The site on this SCP-2 sterol transfer family protein from Micromonosporaceae poses a problem of mixed chemistry. Its helices display aromatic and aliphatic side chains among charged and polar groups, so a binder must cover a greasy surface without leaving buried polar atoms unpaired. All structures and outcomes here come from computer modelling, so they are plausible but have not been measured.

The target sequence is: MSHAADDDIEAFFDRVARFGYEPRLERTSGTMRFEIFDDQRADQETDHWLVTFSRGHLDASRGQHPADTVIRIDRATFRDLITGRANMVENWLRNRVQAFGAPTLLFQFWLIPGLFPGPPDADHPRDFVRRARR

The starting binder, a nanobody, is: QVKLEESGGGLVQAGRSLRLSCAASEHTFSNYIMGWFRQAPGKERESVAVISGDGSLISYADSVKGRFTISRDNAKKTLYLQMNSLKPEDTAVYYCAAVNLYDPSDKSWGQGTQVTVSS

A model of the two together, with the target as the first chain:
């Protein structure tokens, strides 16, 4: 019995819950629930993660709670997004990420500096992996 | 729904520059997150660059960082891609894309513009 397969997704939402405050979202409140499914697995179990925005403060919890927007996404695509191997706009346009409700919170969430994808490049000496300035 | 029209593609020698434009039909252009994508023969379409509605947040593919610059002029309803130091590997059909942050059904691709970089 191994449950290690979902550790990266849980770790991501733990980071969201510990993120605290995003000043760019000070006027943003609402709820967004991720429905993360496995399209090739017979267990049919869908993971549910609620992200709460309260005037720029973030929280995350597991559970099938009511939400303003529900995001449906397969597990492999979600992993690619949280690791920076995939682009949210591309996957939205290809219908690999679908929303029931307005996608505003999803895209605001995705663009939070330091939340997606891997560690920011803060002028490291190699400069071979520099992040674009805003 | 938003309509997009790319222009500025063509044949160019390696090492040279090209600037693509994408004109949008909607007067509320700032409601859209925009991007440039490309598809080389035999390959899947890939992201090149994405820009937020107000232009403050930008993401680039690693293969184009430092060479390409995405920008937008919301007053002119136009998205741009400045492509410097072009390489034969940049040869592709380039598409612009738009997603309305307030209407999940309002999204589209442009028709594409061919960029061919000769060695």
């Amino acid at each position: 019995m191994s449950h290690a397969a979902d550790d990266d997704i849980e770790a991501f939402f733990d980071r969201v819950a510990r993120f605290g405050y995003e000043p760019r979202l000070e006027r943003t409140s609402g709820t967004m629930r991720f429905e993360i499914f496995d399209d090739q697995r017979a267990d049919q179990e869908t993971d549910h993660w609620l992200v709460t925005f309260s005037r720029g403060h973030l929280d995350a919890s597991r559970g099938q709670h009511p939400a303003d927007t529900v995001i449906r996404i397969d597990r492999a695509t979600f992993r690619d997004l949280i690791t920076g191997r995939a682009n949210m706009v591309e996957n939205w346009l290809r219908n690999r990420v679908q929303a029931f409700g307005a996608p505003t919170l999803l895209f605001q969430f995705w663009l939070i500096p330091g939340l997606f994808p891997g560690p920011p490049d803060a002028d490291h000496p190699r400069d071979f992996v520099r992040r674009a300035r805003r | 729904q938003v309509k997009l029209e790319e222009s500025g593609g063509g044949l160019v020698q390696a090492g040279r520059s090209l600037r693509l434009s994408c004109a949008a039909s909607e007067h509320t252009f700032s409601n859209y997150i925009m991007g440039w994508f490309r598809q080389a023969p035999g390959k899947e379409r890939e992201s090149v660059a994405v820009i937020s509605g107000d232009g403050s947040l930008i993401s680039y593919a690693d293969s184009v960082k430092g060479r390409f610059t995405i920008s937008r002029d919301n007053a002119k309803k136009t998205l741009y891609l400045q492509m410097n130091s072009l390489k034969p590997e940049d040869t592709a059909v380039y598409y612009c894309a738009a997603v309305n942050l307030y209407d999940p059904s309002d999204k589209s691709w442009g028709q594409g513009t061919q960029v061919t970089v000769s060695s």

Residues are numbered sequentially along each chain, not by an antibody scheme. At the start, the binder's CDR3 loop lies against target Trp92, Leu93, Pro103, Thr104 and Phe107. CDR1 and CDR2 both meet target Val89, while framework residues Phe37 and Trp109 rest on target Leu93. Each mutant is compared with the baseline, the best design up to that point.

L57Y, in CDR2, ranks better than the starting design. Leucine contacts target Leu111, whereas tyrosine reaches both Leu111 and Trp110, probably because its broad ring spans more of this hydrophobic patch. The binder also shifts: its Glu44 gains a salt bridge to target Arg94 and its Ser47 a backbone hydrogen bond to target Glu90, while its Ile33 and Val50 leave target Val89. This mutant becomes the baseline.

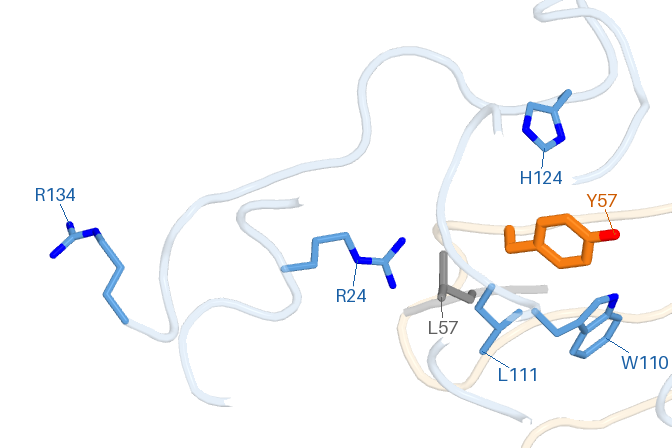
L57Y is shown with the old side chain in gray, the new one in orange, and target residues including Trp110 and Leu111 in blue. The close-ups each come from a single predicted structure, whose polar contacts are dashed; some don't hold up in repeat predictions, and the text doesn't count them.

With I33D in CDR1 and V99W in CDR3, predicted affinity falls sharply. In the baseline, binder Ile33 touches target Phe107 and Trp110, and binder Val99 sits against target Trp92, Leu93 and Phe107. The mutant cannot be placed reliably. A charge among aromatic rings or an oversized indole could each be responsible.

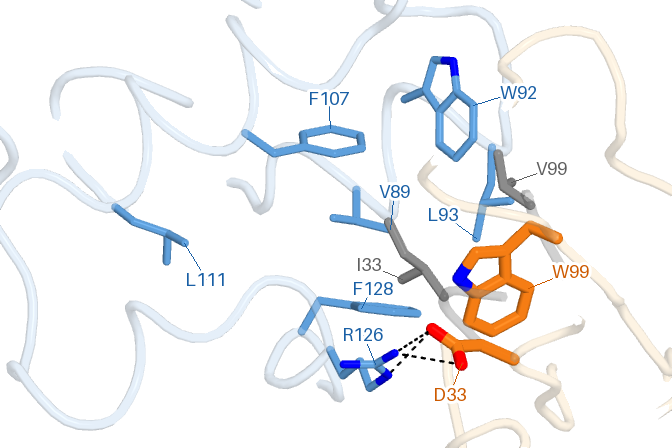
I33D and V99W are shown with target Val89, Trp92, Leu93 and Phe107.

The CDR3 pair P104V and K107W ranks far worse. Binder Pro104 normally nestles against target Trp92, Pro103 and Phe107, with a backbone hydrogen bond to Trp92, and binder Lys107 lies along target Leu93. No dependable complex emerges, so the effects of the substitutions cannot be separated.

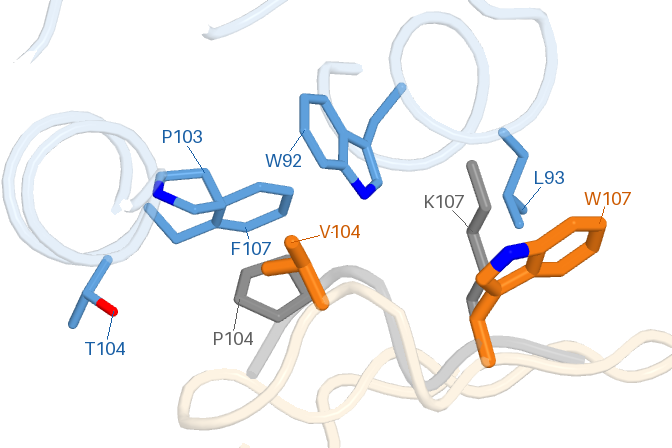
P104V and K107W are overlaid on the baseline pose beside target Trp92, Leu93, Pro103 and Phe107.

P104L alone makes predicted binding much weaker, again without a credible docking arrangement. In this baseline, proline's compact, rigid ring may help fit the loop against target Trp92 and Pro103 in a way that leucine does not.

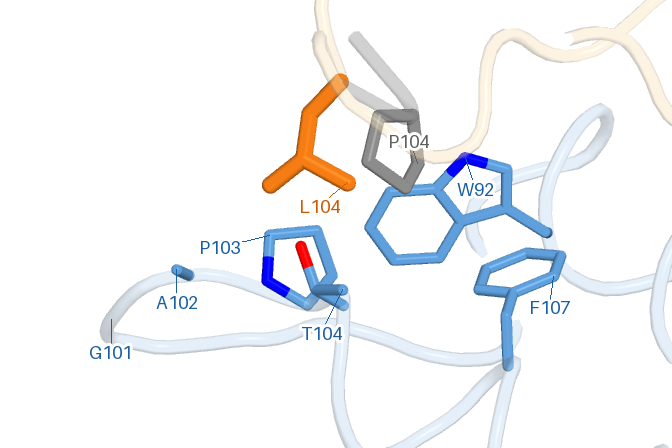
P104L is superimposed on the baseline pose near target Trp92, Pro103 and Phe107.

Combining Y57W with Y102S in CDR3 lowers predicted affinity. The binder moves, and its Trp57 meets target Pro125 and Phe128 instead of Trp110 and Leu111. Binder Tyr102 only grazes target Thr104 and Gln108, and serine makes no lasting contact. The backbone bond from binder Ser47 to target Glu90 also disappears. The larger ring at 57 may not fit where tyrosine does.

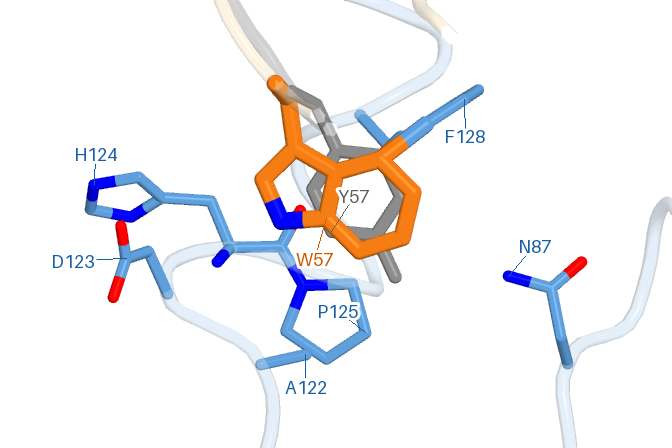
Y57W is shown near target Pro125 and Phe128, with the old binder laid onto the new pose.

The modelled interaction gets weaker with Y57R. In a shifted pose, arginine still touches target Leu111 but misses Trp110. Its flexible, charged side chain seems a poor replacement for an aromatic ring on this patch.

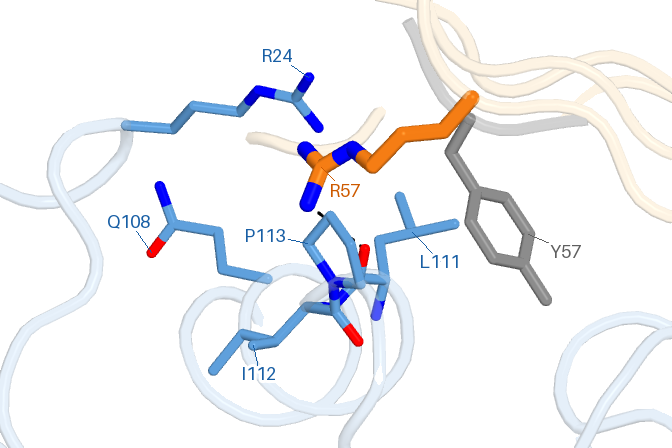
Y57R appears with target Arg24, Gln108 and Leu111, the old binder superimposed on the new pose.

D54M in CDR2, together with P104G, ranks worse. Neither aspartate nor methionine at 54 keeps contact with the target. Glycine merely brushes target Trp92 and Pro103, losing proline's hydrogen bond and its contact with target Phe107. As the binder resettles, its Val50 regains target Val89 and its Leu101 makes a backbone bond to target Thr104, but its Ser47 loses the bond to target Glu90. Reduced packing at 104 is the likelier cause.

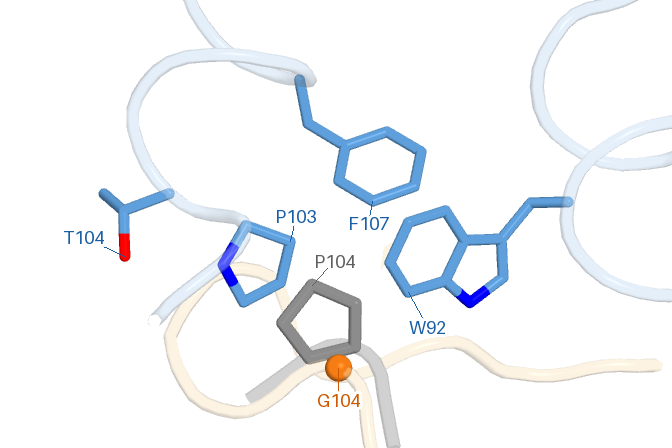
P104G is shown with target Trp92, Pro103, Thr104 and Phe107.

Predicted affinity is far lower for Y57V with P104L, and the mutant finds no convincing placement. Valine is probably too short to bridge target Trp110 and Leu111 as tyrosine does, but P104L is already damaging by itself in this baseline, so valine's share is unknown.

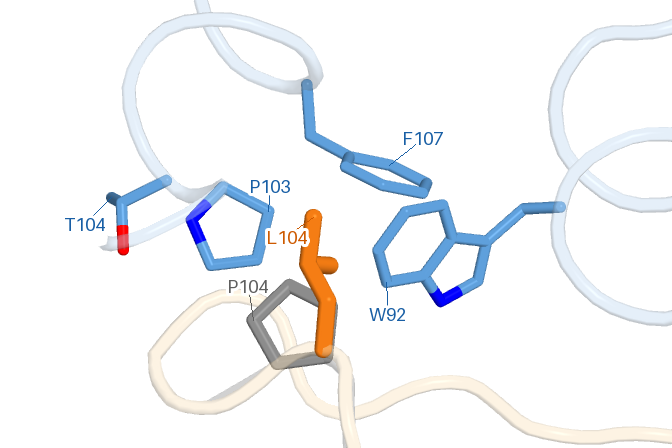
P104L is laid onto the baseline pose among target Trp92, Pro103, Thr104 and Phe107.

N31D in CDR1 and S105Y in CDR3 make the modelled interaction much stronger. Residue 31 has no stable target contact before or after. Serine at 105 has none either, but tyrosine lies against target Trp92 and Pro103 and hydrogen-bonds to the backbone of target Gly101. A nonpolar ring with a polar tip suits such a spot and probably explains the gain, although it is not tested alone. The pose adjusts too: binder Ile33 meets target Val89, binder Ser59 meets target Pro119, and binder Tyr102 makes a backbone bond to target Thr104, while binder Ser47 loses its bond to target Glu90. Both substitutions enter the baseline.

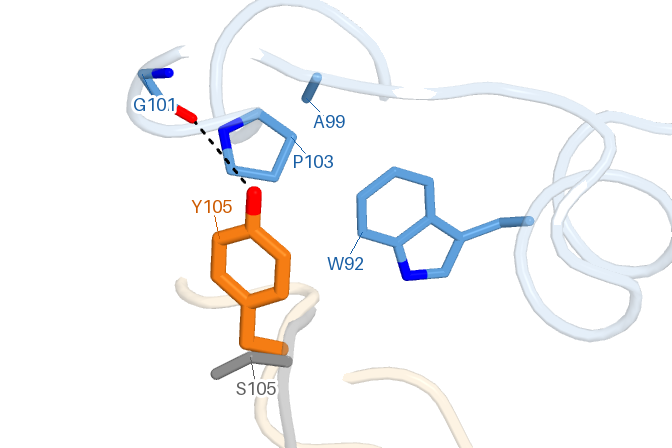
S105Y is shown with target Trp92, Ala99, Gly101 and Pro103.

With L101I and P104L, both in CDR3, predicted affinity rises. Binder Leu104 keeps proline's contacts with target Trp92, Pro103 and Phe107, trades Thr104 for Ala99 and Leu106, and adds a backbone-to-backbone hydrogen bond with target Pro103. Binder Ile101 retains target Phe107 but gives up Gln108 and Leu111. Elsewhere, binder Ser47 recovers its bond to target Glu90, binder Lys107 reaches target Trp92, and binder Tyr102 exchanges its bond to target Thor104 for contact with Gln108.

The same P104L was costly earlier, so context matters. Isoleucine at 101, the previously added tyrosine at 105, or both may position the loop so that leucine fits. This pair is carried forward as well.

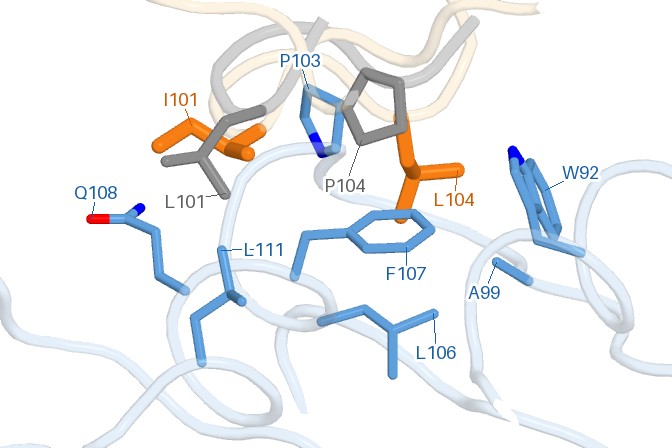
L101I and P104L are shown with target Trp92, Ala99, Pro103, Leu106 and Phe107.

Y57R with D103N in CDR3 ranks far worse and yields no trustworthy pose. Binder Asp103 only skims target Pro103, whereas binder Tyr57 covers target Trp110 and Leu111. Losing that ring fits the earlier arginine result, though D103N may contribute.

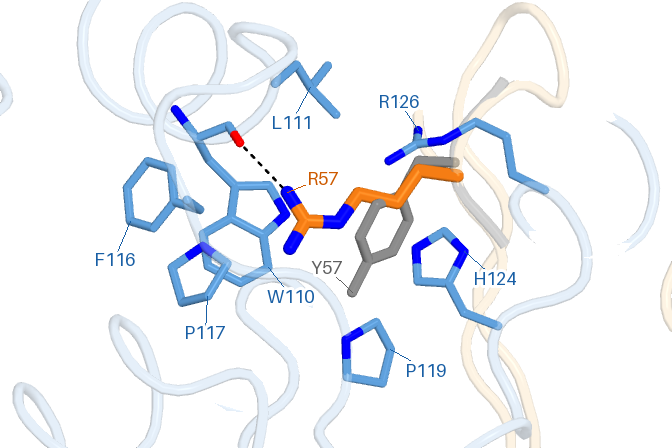
Y57R is shown with target residues including Trp110, Leu111 and Pro119.

For Y57H with A98V in CDR3, predicted binding is much weaker, and the binder's position becomes uncertain. Histidine offers target Trp110 and Leu111 a smaller, more polar ring. Binder Ala98 has only marginal contact with target Leu93, but a branched valine could crowd the base of the loop.

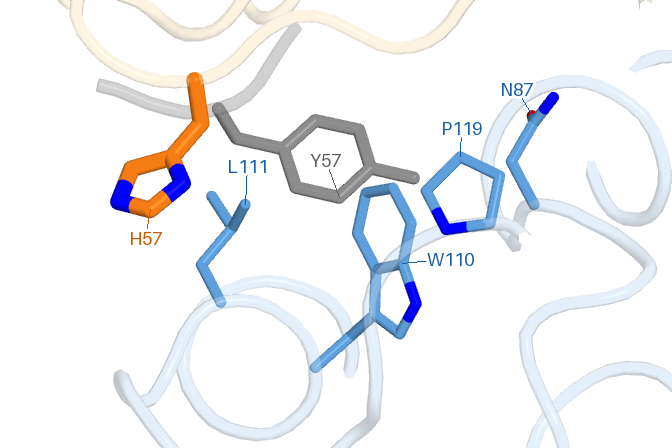
Y57H is overlaid on the baseline pose with target Asn87, Trp110, Leu111 and Pro119.

S59V in CDR2 and Y105K bring a steep fall in predicted affinity, with no reliable structure to inspect. In the baseline, binder Ser59 touches target Pro119, and binder Tyr105 covers target Trp92 and Pro103 while bonding to the backbone of Ala99 and Gly101. Lysine is unlikely to fill both of tyrosine's roles, though valine may also cost something.

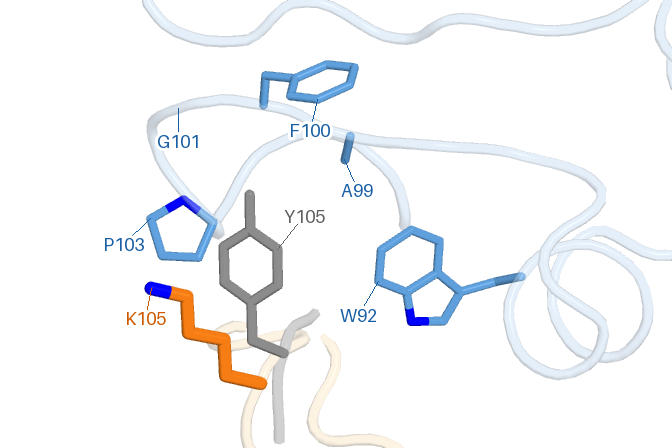
Y105K is placed on the baseline pose beside target Trp92, Ala99, Gly101 and Pro103.

S56P, in CDR2, ranks far worse. Serine scarcely reaches target Arg24 and the mutant has no clear pose, so contacts do not explain the result. Proline may distort the backbone next to binder Tyr57.

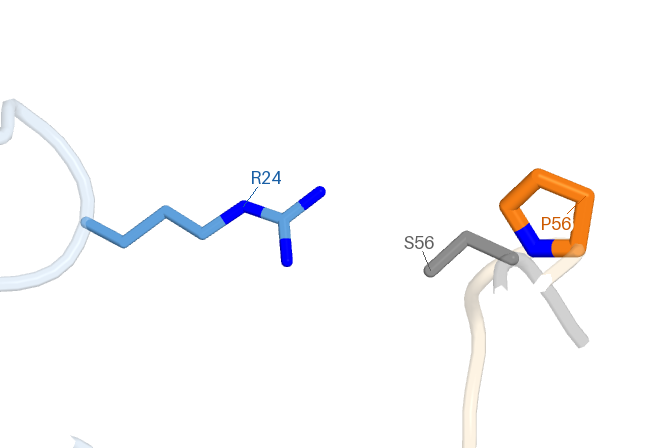
S56P is superimposed on the baseline pose near target Arg24.

S56T leaves predicted affinity about the same. Threonine, like serine, makes only glancing contact with target Arg24, which suggests that this side chain contributes little directly. The baseline keeps serine.

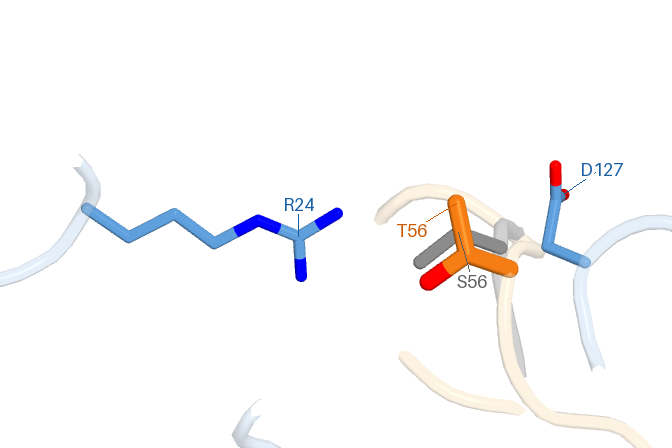
S56T is shown with target Arg24 and Asp127.

The modelled interaction gets far weaker with D103S and L104F. Residue 103 stays at the fringe of target Pro103. Phenylalanine touches target Trp92 and Gln98, forfeiting leucine's backbone hydrogen bonds and its contacts with target Ala99, Pro103, Leu106 and Phe107. The displaced binder engages target Thr104 through its Ile101 and Tyr102, but its Ile33 leaves target Leu111 and its Ser47 leaves target Glu90. The rigid ring is plausibly too bulky for the space leucine occupies.

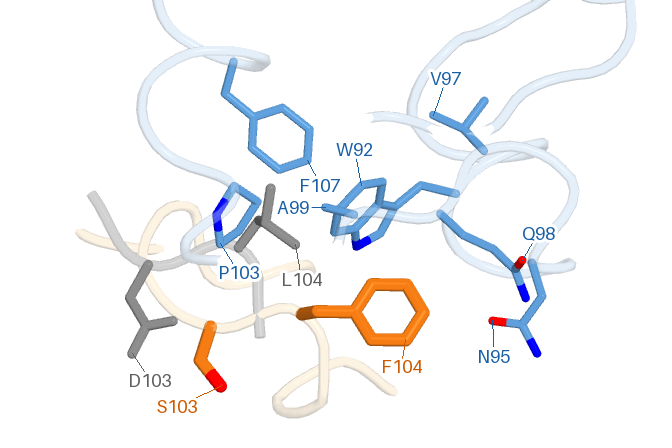
D103S and L104F are shown with target Trp92, Gln98, Pro103 and Phe107.

K107L sharply lowers predicted affinity and gives no well-defined complex. Lysine lies along target Trp92 and Leu93, presumably using its long hydrocarbon stem while its charge stays in water. A shorter, branched leucine may be unable to copy that arrangement.

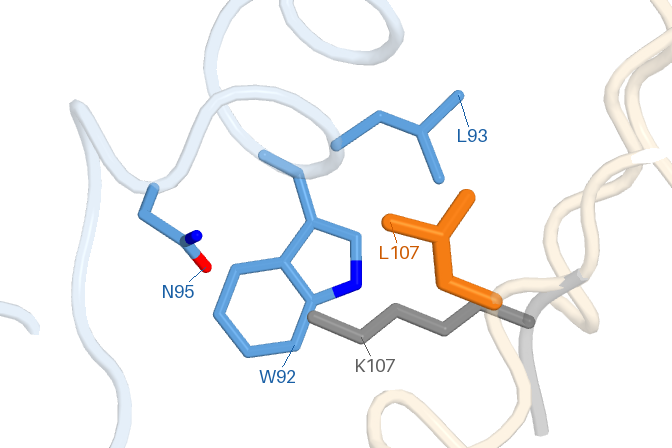
K107L is laid onto the baseline pose with target Trp92, Leu93 and Asn95.

The best design overall carries N31D, L57Y, L101I, P104L and S105Y. It ranks far better than the start, and its interface is modelled with confidence.

Its sequence is: QVKLEESGGGLVQAGRSLRLSCAASEHTFSDYIMGWFRQAPGKERESVAVISGDGSYISYADSVKGRFTISRDNAKKTLYLQMNSLKPEDTAVYYCAAVNIYDLYDKSWGQGTQVTVSS

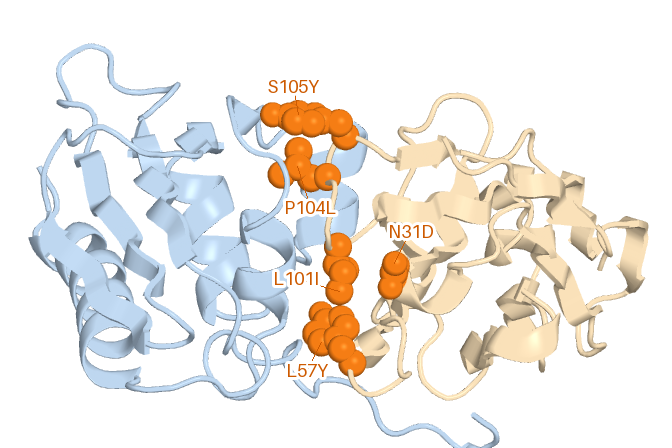
The final complex shows the target in pale blue and the binder in pale orange, with side chains that differ from the start as orange spheres.

The predictions favor close hydrophobic packing around target Trp92, Leu93 and Phe107, supplied by binder Ile33, Val99, Ile101, Leu104 and the stem of Lys107. Leucine at 104 is favored only in the later loop containing Ile101 and Tyr105, and proline does better in the earlier one. Tyrosine is preferred at binder 57, spanning target Trp110 and Leu111, and at binder 105, combining ring packing with hydrogen bonds to the target backbone. The binder framework adds Phe37 and Trp109 on target Leu93, a small polar Ser47 by target Asn87 and Glu90, and an acidic Glu44 opposite target Arg94.

Single substitutions in the binder argue against arginine at 57, proline at 56 and leucine at 107. Paired ones suggest, less firmly, avoiding charge at 33 or 105, large aromatic rings at 99 or 104, and glycine at 104. Even on this greasy surface, the predictions favor side chains that fit over those that are simply larger or more hydrophobic.